User: The target is a lipocalin/cytosolic fatty-acid binding domain-containing protein from Bacteroidota, possibly just one domain of it: MKKTIVILIIMALFTSLKAQKDLSVVSSVDLNRYAGKWYEIARLPFSFESKLKCITATYTLREDGNIKVENAGRLISRPEKTSTARAKAFIPDKNAPGKLKVQFFWPFKGDYWIMYLDENYKYVMIGEPSFRYLWILSRENKLEEPVLQMLKKKATEAGYDLTKLIMTVHDCD
The starting design is a 66-residue minibinder: NEEDLKDTENNLYQFFDYLKEQYSKDETIKILEKMLKKVKELAESDSPEAEVNASTLIKQIKELKQ

Co-folded model of the target and the binder:
Amino acid sequence: MKKTIVILIIMALFTSLKAQKDLSVVSSVDLNRYAGKWYEIARLPFSFESKLKCITATYTLREDGNIKVENAGRLISRPEKTSTARAKAFIPDKNAPGKLKVQFFWPFKGDYWIMYLDENYKYVMIGEPSFRYLWILSRENKLEEPVLQMLKKKATEAGYDLTKLIMTVHDCD
Amino acid sequence: NEEDLKDTENNLYQFFDYLKEQYSKDETIKILEKMLKKVKELAESDSPEAEVNASTLIKQIKELKQ
């Protein structure tokens, strides 16, 4: 079963009317530099990814200004099999370019908030305003421990509970 | 745009599988019916995305009710 991308859809369908905590995001992002392949280093639990390893996200900037999203991973039990899902992302408010939307099927959209982006675009942390989902991505399938610890500290200071943080397995080379 | 519509349909089927794993049949039907209502509320005439998504939701709801 292809299970890769339901997190953002569930947020759109089941949002509560709770007051949202103010989550700080980057004030700018160069989408040409942001594009390309990212490896998932860590995440908060998402049942669809629980059977996947070697997870990547690839972003392609389209001429219309939208971003083509391709999320992929290998089945842990059958690593020759790849699960792939494709969507689009965009910036609905040009004054808040760190707050993107991702759409897997119209009209439902999930939040993709860039909480931290390396000045050389080597790693990034993405969250969303319900504090339920979080990803740490890198251009390499690994991340130096001091950087990982710095990102985890930024997430907990922002209000995330990382008790259940999952380190993504990358052994498919 | 045809590639985007195919991706959308595939994403919907993945989402249906997720719902069936996480929720009862009746709960899944209720979720899909709410989604269908939203698609219909926002749809404009000549919207291929709305047509594909509505028909795919209707088909899945009918299958679950059988």
């Amino acid at each position: 079963m292809k299970k890769t991308i339901v997190i953002l859809i569930i947020m759109a369908l089941f949002t509560s009317l709770k007051a949202q905590k103010d989550l700080s995001v980057v004030s700018s992002v160069d989408l040409n530099r942001y594009a390309g392949k990212w490896y998932e280093i860590a995440r908060l639990p998402f049942s669809f990814e629980s059977k996947l390893k070697c997870i990547t996200a690839t972003y392609t900037l389209r001429e219309d200004g939208n971003i083509k999203v391709e999320n992929a991973g290998r089945l842990i039990s059958r690593p020759e099999k790849t699960s792939t899902a494709r969507a689009k992302a965009f910036i609905p408010d040009k004054n808040a370019p760190g707050k993107l939307k991702v759409q897997f099927f119209w009209p439902f959209k999930g939040d993709y908030w860039i909480m931290y982006l390396d000045e050389n675009y080597k790693y990034v942390m993405i969250g969303e305003p319900s504090f339920r989902y979080l990803w740490i991505l890198s251009r390499e399938n690994k991340l130096e421990e001091p950087v990982l610890q710095m990102l985890k500290k930024k997430a907990t200071e922002a209000g995330y509970d990382l008790t259940k943080l999952i380190m993504t397995v990358h052994d498919c080379d | 745009n045809e590639e985007d519509l195919k991706d959308t349909e595939n994403n919907l089927y993945q989402f249906f599988d997720y719902l069936k794993e996480q929720y009862s049949k009746d709960e899944t039907i209720k979720i899909l019916e709410k989604m269908l209502k939203k698609v219909k509320e926002l749809a404009e005439s000549d919207s291929p995305e709305a047509e594909v998504n509505a028909s795919t939701l209707i088909k899945q709801i009918k299958e679950l009710k059988q």
Where do they meet?

Reply: The binder's three helices gather around the target's hydrophobic loop of F104, F105, W106, P107 and F108. Helix 1 also reaches target V6, F48, R62, K68 and R86. All structures and binding outcomes here are computed, not measured.

User: What does K25R do in the first round?

Reply: Predicted binding is unchanged. Neither lysine nor arginine makes lasting contact with the target from this helix 2 position, and the starting design remains the reference.

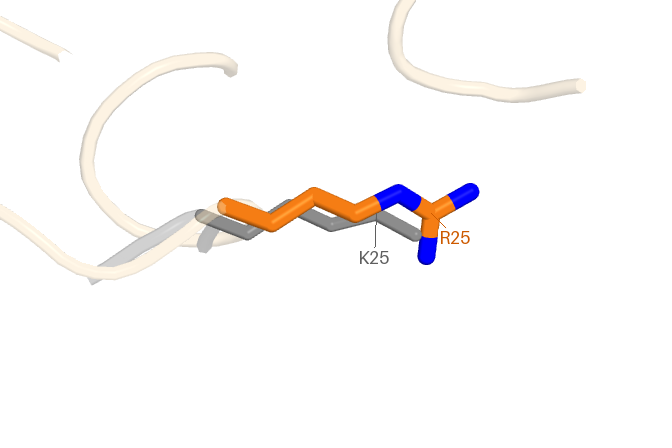
Binder substitution K25R has no target residue close enough to draw; close-ups show old side chains in gray, new ones in orange and target residues in blue. Throughout, dashed lines are the polar contacts of just the one model drawn; the text follows the consensus of the predictions, so the two can differ.

User: And L12W with N53K?

Reply: The pair is predicted to weaken binding sharply and is dropped. In the reference, binder L12 rests on target F105, and binder N53 hydrogen-bonds to the backbone of target W106. The variant has no reliable placement, so its contacts cannot be read. Either larger side chain might crowd the loop.

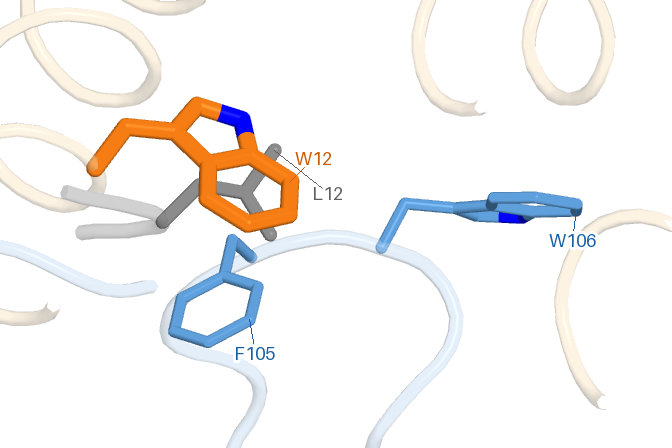
Binder L12W is shown with target F105 and W106.

User: How about Y18F with L42N?

Reply: They come out behind in the prediction and are discarded. Binder position 18, in helix 1, trades target V6 for S47 and keeps F48. Binder position 42, in helix 2, still meets target W106 and P107. A polar amide may suit those rings less than leucine does, but neither substitution is tested alone.

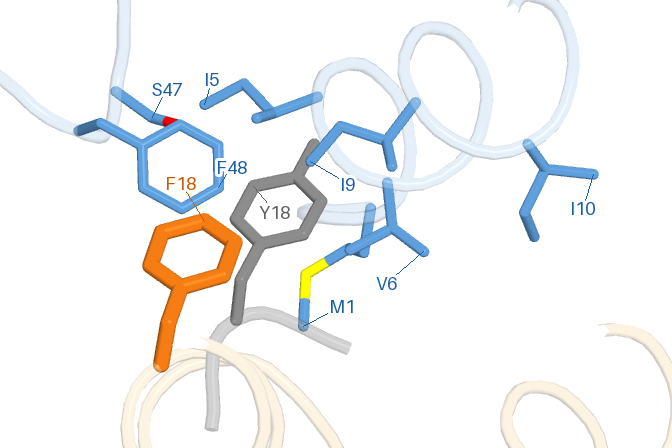
Binder Y18F is shown with target residues including V6, S47 and F48.

User: What happens with F15M?

Reply: Predicted binding is reduced, so the phenylalanine stays. In helix 1, it lies against target V6 and F105, whereas methionine touches F48 and F105. The flexible chain may fill this space less well than a ring.

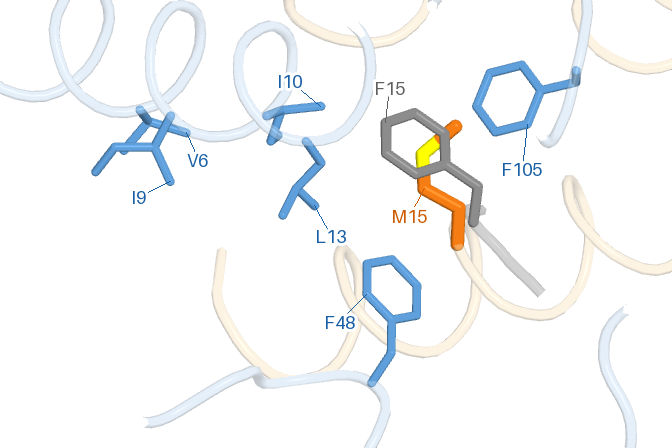
Binder F15M is shown with target residues including V6, F48 and F105.

User: And Y18V?

Reply: It is predicted to strengthen binding and becomes the reference. Valine sits against target S47 and F48, where tyrosine touches V6 and F48. Binder D7 gains a salt bridge to target R86 and binder Q22 a hydrogen bond to target S47, while binder E3 loses its bridge to target K68. The smaller side chain perhaps lets helix 1 settle differently.

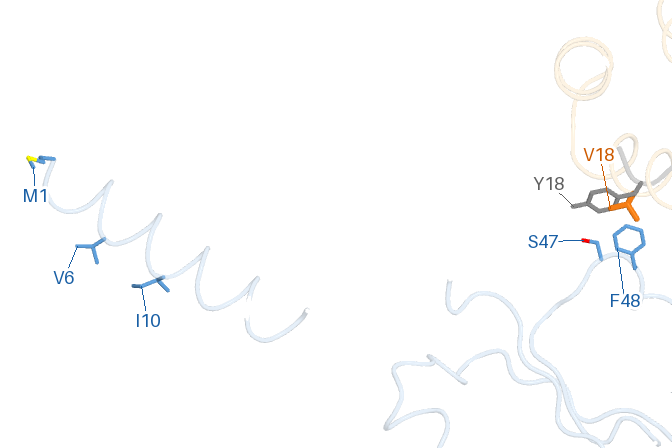
Binder Y18V is shown with target residues including V6, S47 and F48.

User: What about L12M with N53S?

Reply: Together they are predicted to stabilize the complex, and both join Y18V in the reference. Methionine keeps the contact with target F105, and serine, in helix 3, keeps the hydrogen bond to the target W106 backbone. Binder V39 now also reaches W106, and binder E49 pairs with target K88. A flexible chain and a smaller polar group may seat the loop better, though the credit cannot be divided.

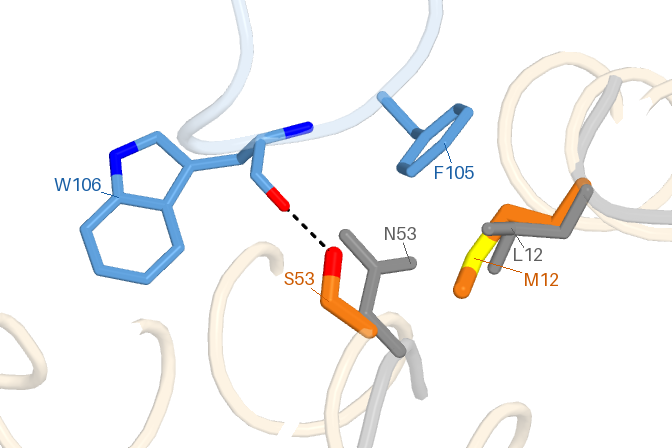
Binder N53S and L12M are shown with target F105 and W106.

User: How do E21Q and V39L fare?

Reply: They come out far behind in the prediction, and neither is kept. In helix 1, binder E21 forms a salt bridge with target K51, which neutral glutamine only grazes. In helix 2, binder V39 touches target W106 and F108, while leucine touches W106 and P107. The lost charge pair, the altered packing or both could be responsible.

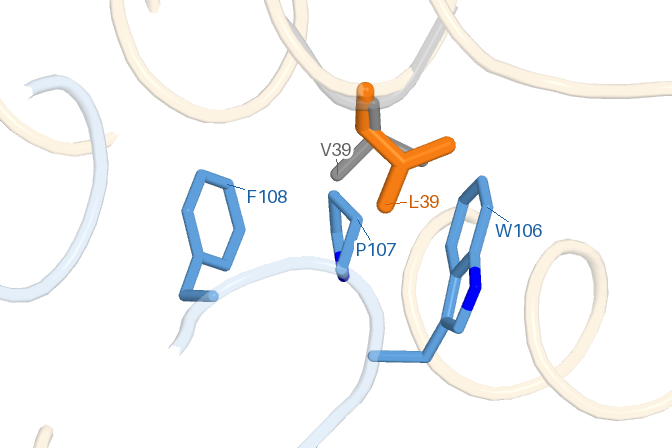
Binder V39L is shown with target W106, P107 and F108, the old binder overlaid on the new pose.

User: And V39A with L42F?

Reply: This pair is predicted to destabilize the complex severely and is set aside. Alanine touches target P107 in place of W106 and F108, while phenylalanine retains leucine's partners, W106 and P107. Binder V18 also loses target S47, and binder E49 its packing against target W106. Shifting bulk along helix 2 may spoil the fit around the loop.

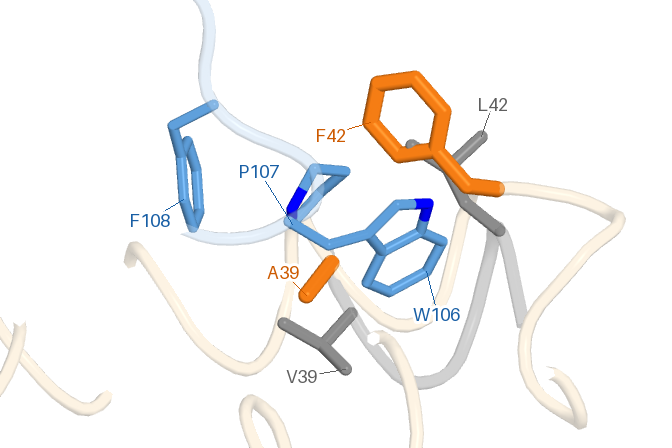
Binder V39A and L42F are shown with target W106, P107 and F108.

User: What does F15M do on the current reference?

Reply: Predicted binding is about the same, and F15 stays. Here both side chains contact target F48 and F105. Binder N10 gains a hydrogen bond to the target T84 backbone, while binder M35 loses target F105. Unlike before, the swap costs no contact with target V6, which may explain the different result.

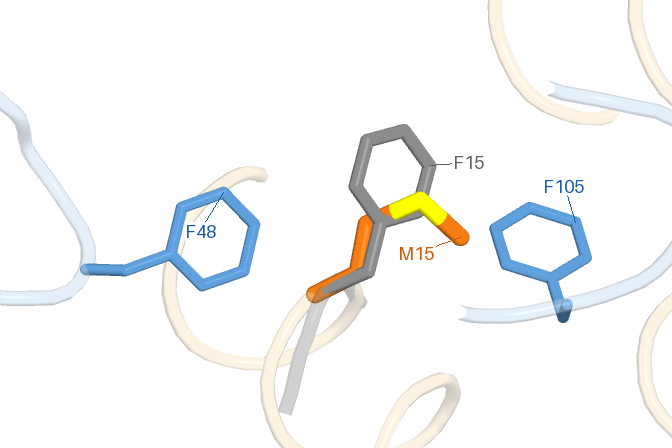
Binder F15M is shown with target F48 and F105.

User: What about D7A with Q22R?

Reply: The pair draws level in the prediction, so the reference stands. In helix 1, alanine still leans on target R86 but cannot form aspartate's salt bridge, and arginine preserves glutamine's hydrogen bond to target S47. The bridge seems dispensable, unless the arginine compensates.

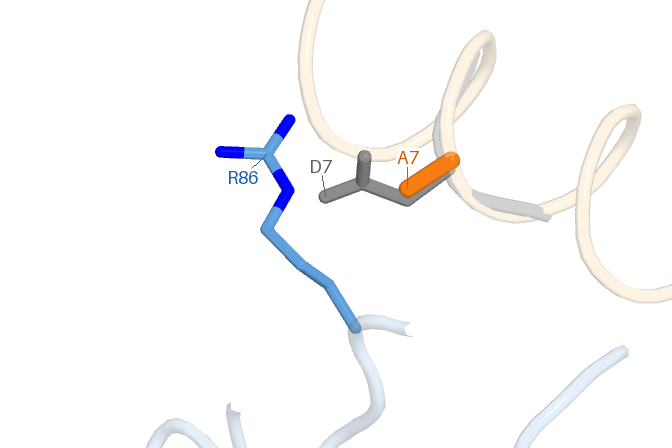
Binder D7A is shown with target R86, the old binder overlaid on the new pose.

User: And E49G?

Reply: It is predicted to weaken binding and is not kept. From helix 3, the glutamate forms a salt bridge with target K88, hydrogen-bonds to Q103 and lies against W106. Glycine retains only a glancing touch on W106. The missing side chain probably explains the loss, and glycine may also loosen the helix.

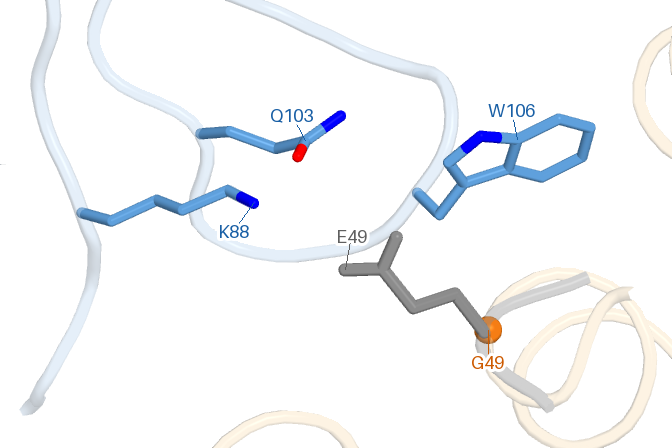
Binder E49G is shown with target K88, Q103 and W106.

User: How about M12V with V39I?

Reply: Predicted binding is reduced, leaving the reference in place. Valine still touches target F105, and isoleucine adds P107 to the contacts with target W106 and F108. Binder A43 reaches target W106, but binder D7 loses its bridge to target R86. The contacts offer no clear explanation, and extra packing does not guarantee a better fit.

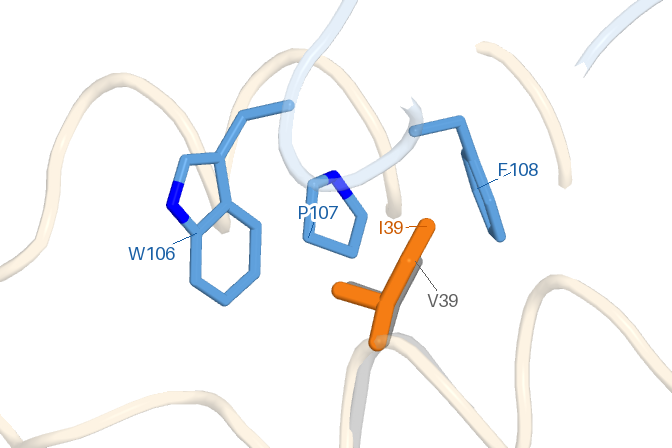
Binder V39I is shown with target W106, P107 and F108, the old binder overlaid on the new pose.

User: What does T8A do?

Reply: It comes out ahead in the prediction and is carried into the reference. Threonine and alanine both rest on target F105, so the contacts do not reveal why. Alanine may simply suit helix 1 better than a beta-branched residue does.

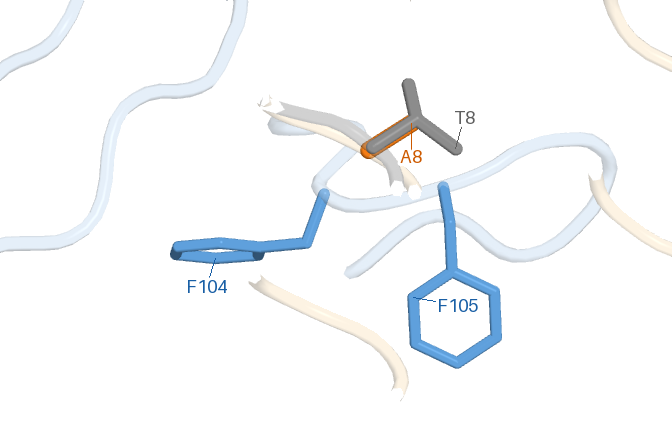
Binder T8A is shown with target F104 and F105.

User: And A8E?

Reply: Predicted binding is essentially unchanged, so alanine remains. Glutamate keeps target F105 and adds hydrogen bonds to Q103 and the W106 backbone, while binder V18 loses target S47. The cost of shedding water from a charged group may offset the new bonds. Like alanine, glutamate favors helices, so small size seems not to be the requirement.

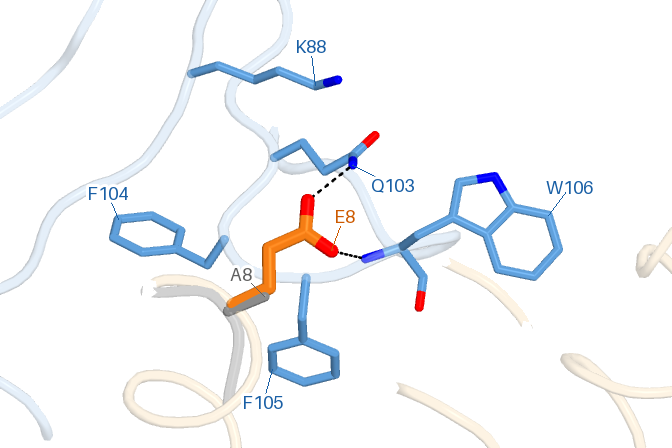
Binder A8E is shown with target K88, Q103, F104, F105 and W106.

User: What about E3R?

Reply: It makes no clear difference to predicted binding and is not adopted. Binder E3, at the start of helix 1, now hardly reaches target K68. Arginine puts a positive charge near that lysine, but water may screen the repulsion at this edge.

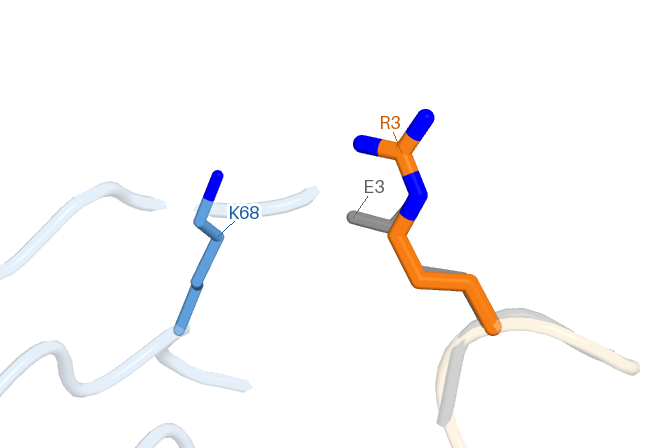
Binder E3R is shown with target K68.

User: And D4E?

Reply: Predicted binding holds steady, and D4 stays. Either acid forms a salt bridge from helix 1 to target R62, so the extra length appears not to matter.

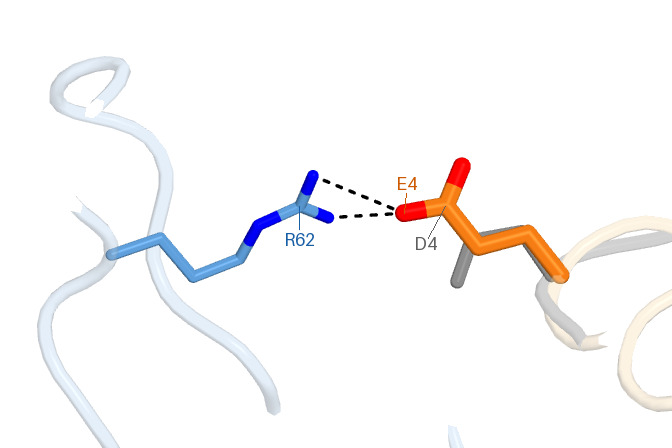
Binder D4E is shown with target R62.

User: Which design is best overall?

Reply: The one carrying T8A, L12M, Y18V and N53S. Its predicted binding is greatly improved over the start, and its interface is modelled with confidence. Its sequence is: NEEDLKDAENNMYQFFDVLKEQYSKDETIKILEKMLKKVKELAESDSPEAEVSASTLIKQIKELKQ

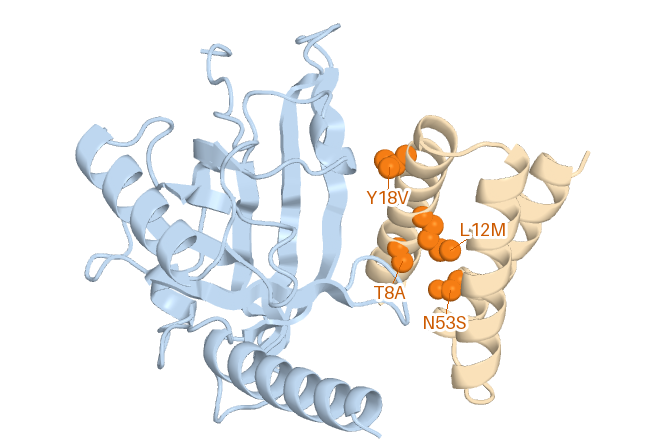
The whole final complex has the target in pale blue, the binder in pale orange and side chains that differ from the start as orange spheres.

User: What does this target want from a binder?

Reply: The predictions favor a fitted hydrophobic cradle for the target's F104 to F108 loop. Binder A8, M12, F15 and M35 meet target F105, while binder V39, L42 and A50 meet W106. Binder position 8 does better with the helix-favoring alanine or glutamate than with threonine, and position 18 prefers compact valine to tyrosine beside target S47 and F48.

Polar groups anchor this cradle. Binder N11 and S53 hydrogen-bond to the loop's backbone, with serine favored in combination with M12. Binder E49 supplies an acid for target K88 and Q103, and binder E21 may matter similarly for target K51. Binder positions 3, 4, 7, 22 and 25 tolerate the substitutions tried.

The predictions argue against glycine at binder position 49 and against combining bulky residues at 12 and 53. Every variant that replaces binder V39 or L42 also falls behind, though always with a second substitution present, so keeping both is the cautious choice.